# Fitting a nanobody to the helices of CHCHD7

A helical surface that mixes greasy and charged side chains poses a chemical problem: a binder must cover the nonpolar patches without burying polar groups that have no partner. The target here, coiled-coil-helix-coiled-coil-helix domain-containing protein 7 (CHCHD7) from Opiinae, presents such a surface.

Target sequence, possibly a single domain: MAKNKSEIETVRQEAILKNPCFEESEGTRKCLEKNVYDRKPCFLYFENFKRCKQFWNIVKWTRRSEGIEPELPPPDERKKIKAEFMQKLHGQ

Starting nanobody (VHH): QVQLQESGGGLVQPGGSLRLSCTASESNIFIYRIGWYRQISGKERELVARIRELINAIDYSDSVKGRFTITRDNTKNTVYLQMNSLKRGDTAVYYCNAALVYGFRLQNIWGQGTQVTVSS

In silico complex, binder last:
């Protein structure tokens, strides 16, 4: 029982490691399940997920352009990096 | 679209100084690499100086180290190249180049160039 809970958490952490938009994808999935897979009421969730993917692709590509590894920031750095990029993109 | 406006070129005597500037036309952009390249007549375009924001690095070519200084105004999308102790071999067209994010796209943009002529 404890190993099964530990294994589930490990799989979740691996998904978060690889997918910076994991929470946004989960939000879309939950919306679809709540609405019996009708996409219309979930439009904003799809847009949020799309914008999340666009953002992290930009982050990865700018880091690749400058030779920074890993190209995808590790989870513990993502909050800070997102704030910095968002400030520069929207705040000037 | 984003354009780079260069200024500050001209004619100067050996040993003199010039200050080049380069300003981006849009305000909602993230410039993560910006700098100056030059093309000496008959030669390939070469790096002079650049700022790489993501790694906090400034690169200078060996031929200009100690004589040229690149700076960026943190409040503007403007970069400067202070050129001191100019030599006849510095005669070239100087181009501003920026790698930037605008409209969720990566772009690499060149200015039109400004002539620097070092001659007595």

The structures and the effect of every substitution come from computational prediction, and none is measured. Numbering is sequential along each chain and follows no antibody scheme. Target residues are always labelled as such, and all others belong to the binder.

At the start, all three binding loops touch the target. In CDR1, F30 lies against target F85 and K88, while Y32 and R33 meet target S65 and E66. In CDR2, R52 touches target E66, and L54 and I55 share target I68. In CDR3, V101, F104 and L106 surround target I58. Each mutant is made from the baseline, the best design so far, and compared with it.

## 1. F104W

Against the starting baseline, F104W is predicted to bind better. F104 touches target I58, whereas W104 lies against target Q54, F55 and L89. The larger indole ring probably helps by spanning two helical segments and covering more nonpolar surface. W104 is carried forward.

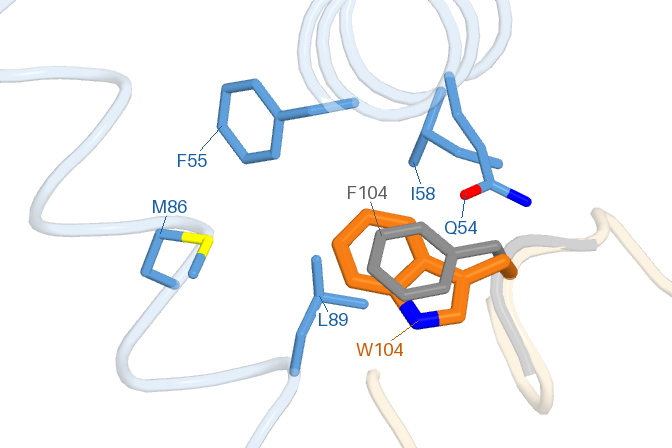
F104W near target Q54, F55, I58 and L89, with the old side chain gray, the new one orange and target residues blue. Throughout, dashed lines are the polar contacts of just the one model drawn; only those that persist from model to model count as bonds in the text.

## 2. N28D/I55L

Here is what N28D/I55L does: it lowers predicted affinity sharply. N28 grazes target L89, H90 and G91, and I55 rests on target I68, but the mutant cannot be placed reliably. Either the new negative charge or the relocated side-chain branch could be responsible. The baseline stands.

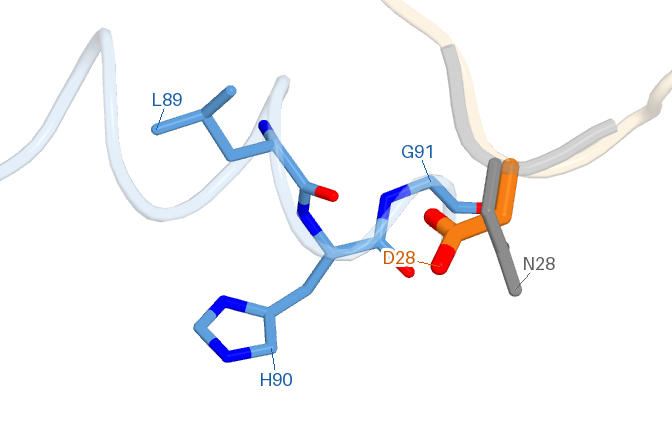
N28D, laid onto the earlier pose, beside target L89, H90 and G91.

## 3. A99G/W104F

With A99G/W104F present, the binder's hold is expected to loosen. Position 99 has no stable target contact as either residue. The restored F104 touches target Q54 and I58 but gives up target F55 and L89. This agrees with mutant 1, although glycine may also make the loop floppier. Neither substitution is kept.

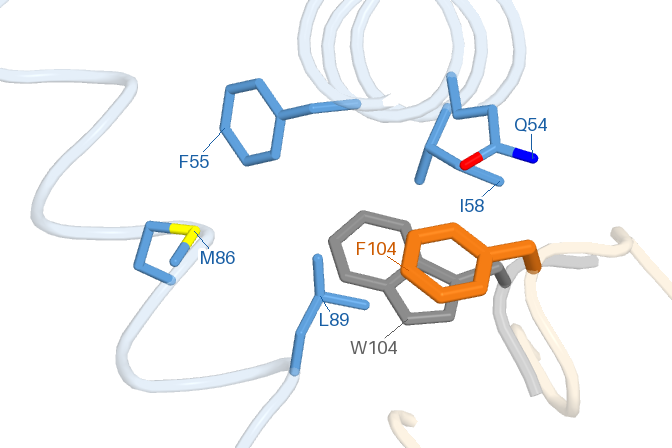
W104F among target Q54, F55, I58 and L89.

## 4. V101M

V101M would seem to leave predicted affinity far lower. V101 sits between target I58 and L89, and with methionine no dependable binding arrangement emerges. Both side chains are nonpolar, so shape is the likely problem: methionine may be too long for the space. V101 stays.

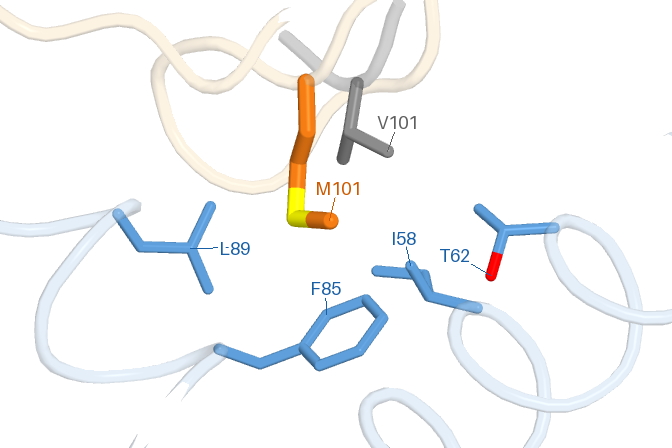
V101M with target I58, T62, F85 and L89.

## 5. F30T/R33H

Compared with the baseline, F30T/R33H is predicted to be far worse. F30 covers target F85, K88 and L89, while R33 hydrogen-bonds to target S65 and forms a salt bridge with target E66. Threonine offers much less surface, and histidine is shorter than arginine and mostly neutral. Either could explain why the mutant finds no convincing placement, and both are dropped.

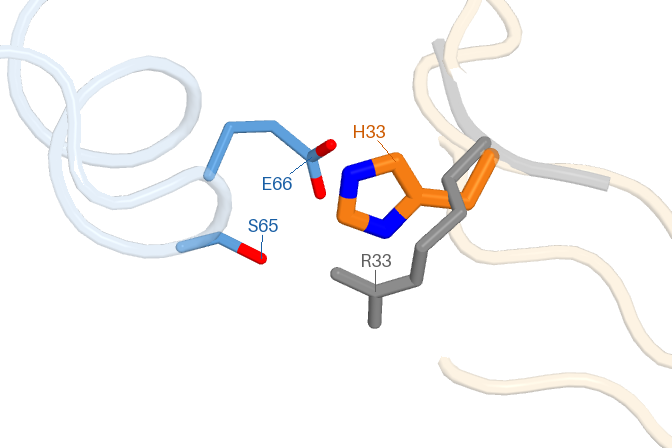
R33H, laid onto the earlier pose, near target S65 and E66.

## 6. Y32F/R33K

The effect of Y32F/R33K is a large fall in computed affinity. K33 keeps the salt bridge to target E66 but loses arginine's hydrogen bond to target S65. F32 retains target T62 while leaving target S65 and E66, and L106 loses target T62. Preserving charge and an aromatic ring is apparently not enough here. The baseline is unchanged.

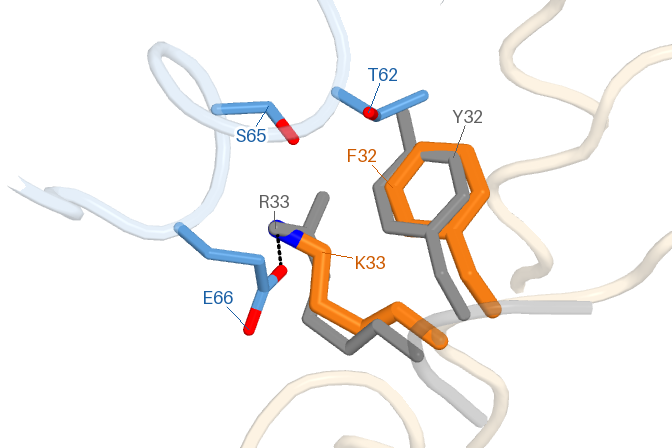
Y32F/R33K facing target T62, S65 and E66.

## 7. F30Y/L54F

Once F30Y/L54F is present, the modelled hold loosens greatly. L54 nestles among target T62, E66, I68 and F85, and F30 shares target F85. Enlarging both may crowd this region, though the mutant's position is too uncertain to show how. The pair is discarded.

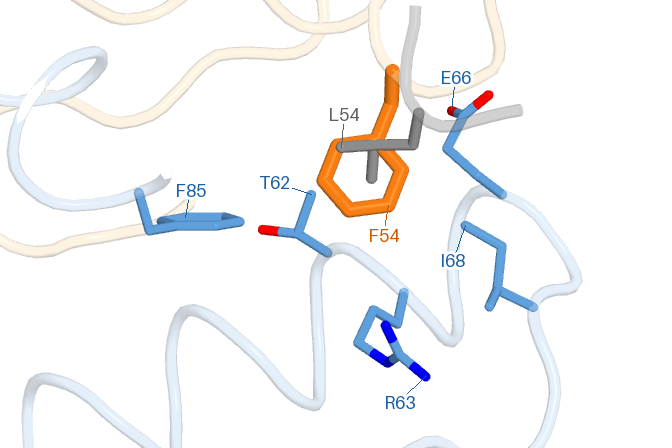
L54F among target T62, E66, I68 and F85.

## 8. R52K/I55F

It would seem that R52K/I55F leaves computed affinity much lower. In this baseline R52 only brushes target E66, and I55 leans on target I68. The mutant has no trustworthy pose, so the effects of lysine's shorter reach and phenylalanine's bulk remain unclear. Neither is retained.

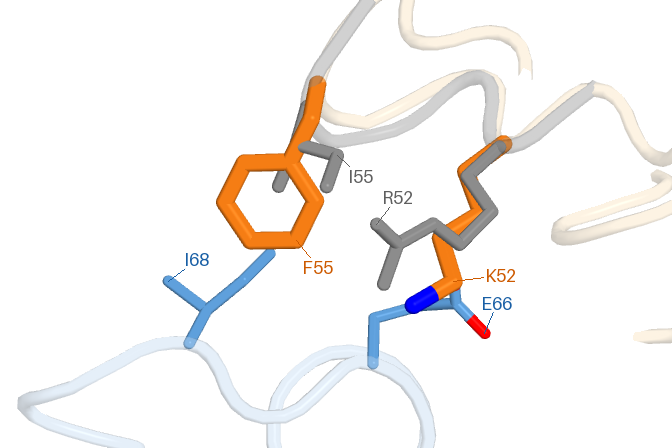
R52K/I55F, laid onto the earlier pose, beside target E66 and I68.

## 9. S27A

Set against the baseline, S27A is predicted to be about equivalent. Neither serine nor alanine makes lasting contact with the target, so this CDR1 hydroxyl appears dispensable. With no clear gain, S27 stays.

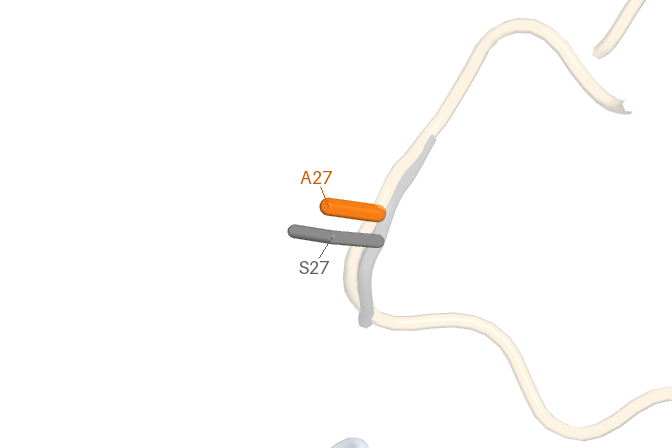
S27A, with no target residue close enough to draw.

## 10. F30Y/W104F

Here is what F30Y/W104F does: it lowers expected affinity. Y30 keeps phenylalanine's contacts with target F85, K88 and L89, but F104 holds only target F55. The binder also shifts, so Y32 no longer lies against target S65, nor R33 against target E66. The smaller ring at 104 is a plausible cause, but Y30 may contribute. Both are set aside.

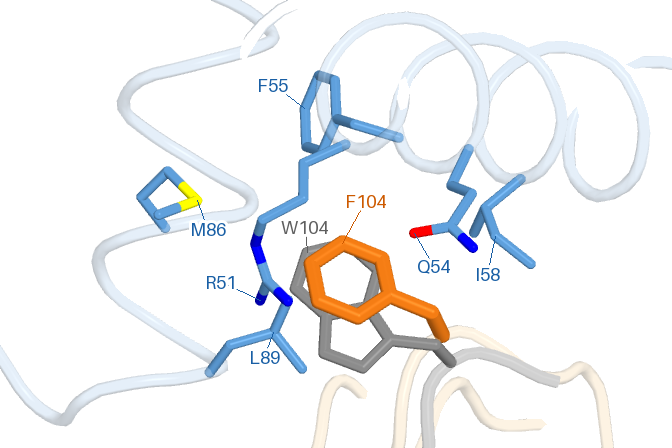
W104F near target Q54, F55, I58 and L89.

## 11. W104I/L106I

With W104I/L106I in place, the predicted hold weakens severely. The baseline lays W104 on target Q54, F55 and L89, and L106 on target W61 and T62, whereas the mutant cannot be positioned with confidence. Isoleucine branches next to the backbone and may lack the reach or shape for either site. The baseline remains.

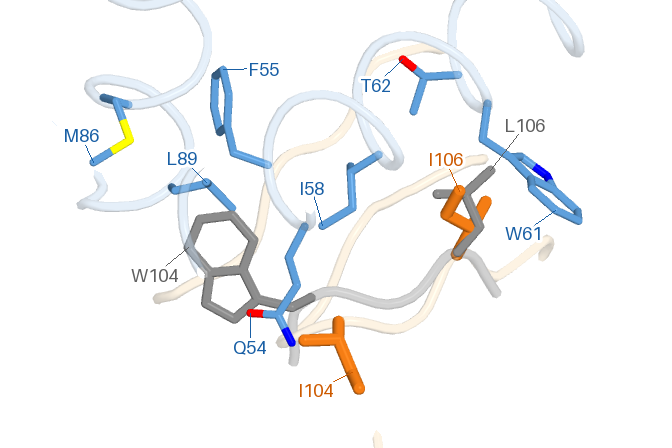
W104I/L106I with target Q54, F55, W61, T62 and L89.

## 12. W104M/Q107G

W104M/Q107G seems to leave predicted affinity roughly where it was. M104 keeps target Q54 and F55 but loses target L89, and position 107 makes no steady contact before or after. Y32 also loses target S65, and L106 loses target T62. Touching target Q54 and F55 together, as tryptophan and methionine do and phenylalanine does not, may be what matters at 104. The baseline keeps W104 and Q107.

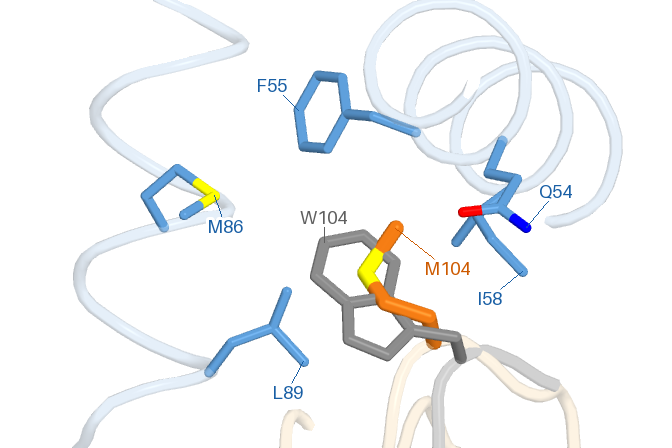
W104M beside target Q54, F55, I58 and L89.

## 13. I29F

Relative to the baseline, I29F is predicted to bind far worse. I29 only grazes target K88, yet the mutant has no reliable placement. The contacts do not explain this, though a bulky ring might distort CDR1. The substitution is dropped.

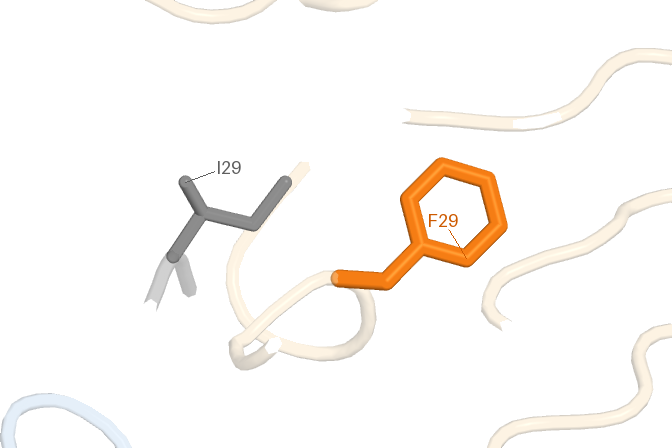
I29F, laid onto the earlier pose, with no target residue close enough to draw.

## 14. L54W/L106W

The effect of L54W/L106W is to lower modelled affinity. W54 gains target V59, R63 and I81 and a hydrogen bond to target T62, but loses target E66. W106 keeps target W61 and loses target T62. Elsewhere, N28 gains target L89 and V101 gains target F85, while Y32 leaves target S65 and R72 approaches the like-charged target K88. The losses and repulsion may outweigh the added packing. Neither tryptophan is kept.

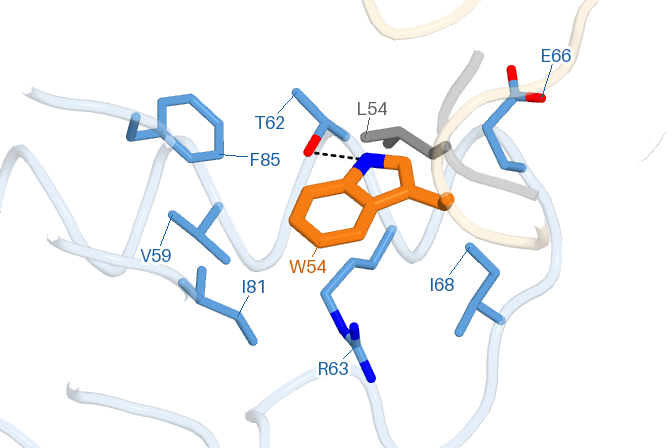
L54W among target V59, T62, R63, E66, I68, I81 and F85.

## 15. Y32F/L54I

Provided Y32F/L54I is present, the hold is expected to loosen greatly. F32 still meets target T62, S65 and E66, and I54 keeps leucine's partners except target F85. That lost contact or the missing tyrosine hydroxyl may matter, but such modest changes hardly explain so large a drop. The baseline stands.

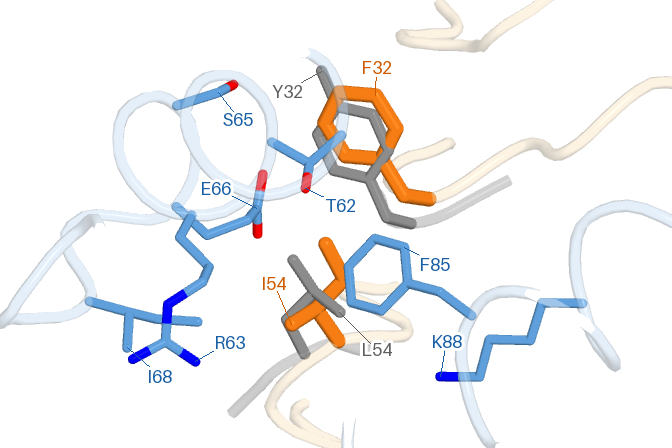
Y32F/L54I with target T62, S65, E66, I68 and F85.

## 16. I29V/G103K

It would seem that I29V/G103K leaves predicted affinity higher. Position 29 trades a glancing contact with target K88 for one with target Q92. G103 has no steady partner, but K103 hydrogen-bonds through its backbone to target Q92, as V101 and W104 now do too. N28 also bonds to the backbone of target G91.

Because the new CDR3 bonds use the main chain, the gain may reflect loop shape more than lysine's charge. Neither substitution can be credited alone, and both are carried forward.

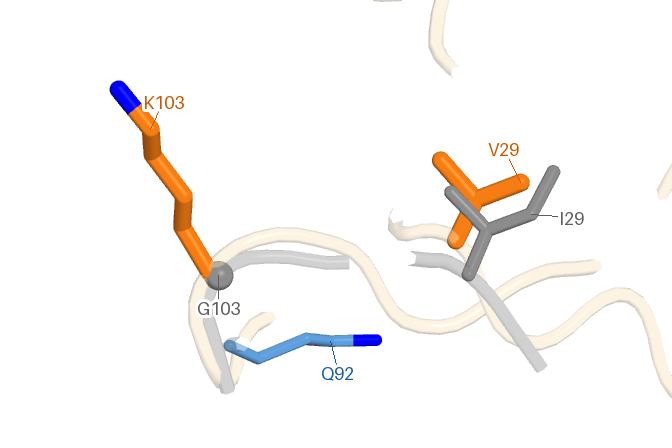
I29V/G103K with target Q92.

## 17. F30W/L106N

Against this baseline, F30W/L106N is predicted to bind better. W30 keeps target F85 and K88 and exchanges target L89 for target T62. N106 gives up target I58, stays against target W61, and replaces leucine's packing on target T62 with a hydrogen bond. Threonine has both a methyl and a hydroxyl, so a broad ring and a polar partner plausibly suit it. Both substitutions join the baseline, their separate contributions unknown.

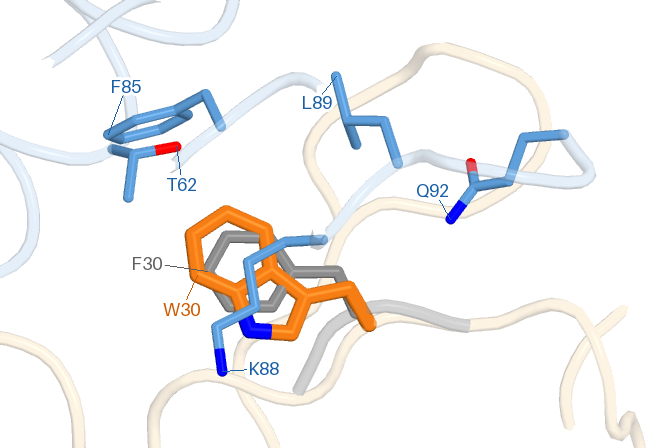
F30W near target T62, F85, K88 and L89.

## 18. N28R/V101P

Here is what N28R/V101P does: it lowers predicted affinity. R28, like N28, only skims target G91 and Q92. P101 still touches target I58 and L89, but proline has no backbone NH, and the hydrogen bond to target Q92 disappears. K103 and W104 lose their bonds to that residue too. The broken network is the likeliest cause, although R28 is not tested alone. Both are discarded.

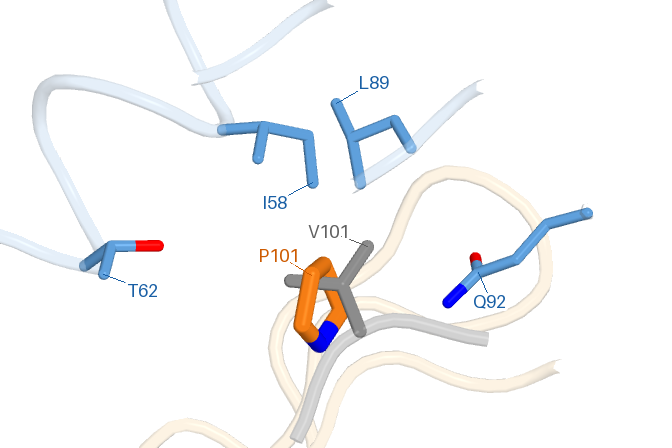
V101P beside target I58, T62, L89 and Q92.

## 19. R52N

With R52N present, the modelled hold loosens greatly. In this baseline R52 forms a salt bridge with target E66, which the short, neutral asparagine scarcely reaches. The binder shifts, and target S65 loses both its contact with Y32 and its hydrogen bonds from R33. R52 therefore seems to steady the neighboring polar contacts, and it stays.

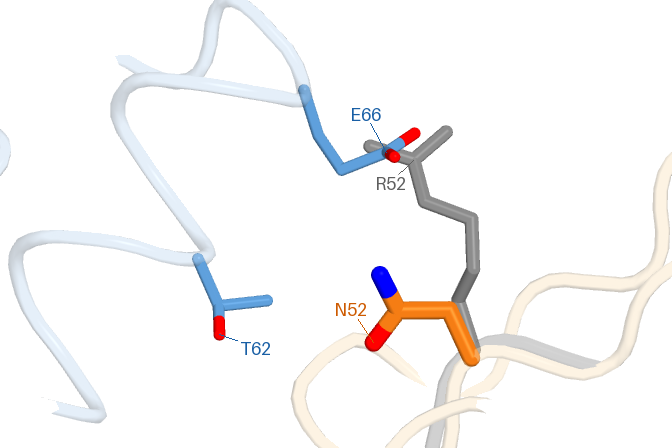
R52N near target T62 and E66, with the old binder laid onto the new pose.

## What this target wants from a binder

The best design carries I29V/F30W/G103K/W104 and N106 on the starting scaffold, the last two from F104W and L106N. It is predicted to bind far better than the start, with a confidently modelled interface.

Final sequence: QVQLQESGGGLVQPGGSLRLSCTASESNVWIYRIGWYRQISGKERELVARIRELINAIDYSDSVKGRFTITRDNTKNTVYLQMNSLKRGDTAVYYCNAALVYKWRNQNIWGQGTQVTVSS

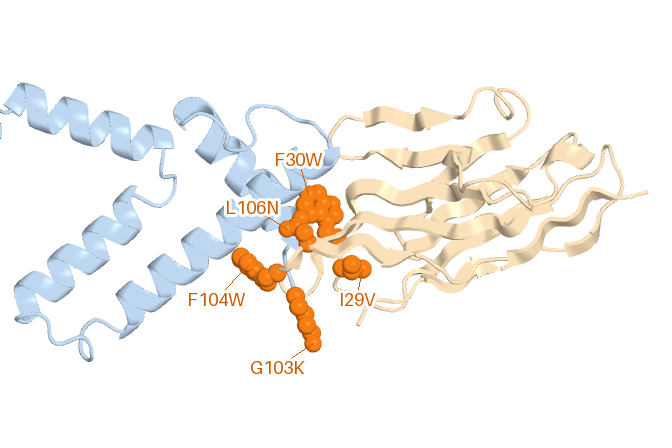
The final complex, with the target pale blue, the binder pale orange and side chains that differ from the start as orange spheres.

The predictions favor a polar cluster around target S65 and E66: arginines at 33 and 52 for the salt bridges, and tyrosine at 32, which joins R33 in hydrogen-bonding to target S65. E53 adds a salt bridge to target K88, though no mutant tests it.

On the nonpolar surface, they favor compact aliphatic side chains at V101, L54 and I55, and tryptophan at 104 to reach target Q54 and F55, with methionine a possible alternative. They also favor W30 together with polar N106 around target T62, and V29 together with K103, a pairing that brings the CDR3 backbone into hydrogen bonds with target Q92.

The clearest things to avoid are phenylalanine at 29 or 104, methionine at 101 and asparagine at 52. Paired substitutions also warn against proline at 101, aromatic rings at 54, and even conservative replacements at 32, 33, 54 and 55. At this site, the predictions favor matching each side chain's length, branching and hydrogen bonding as well as its chemical class.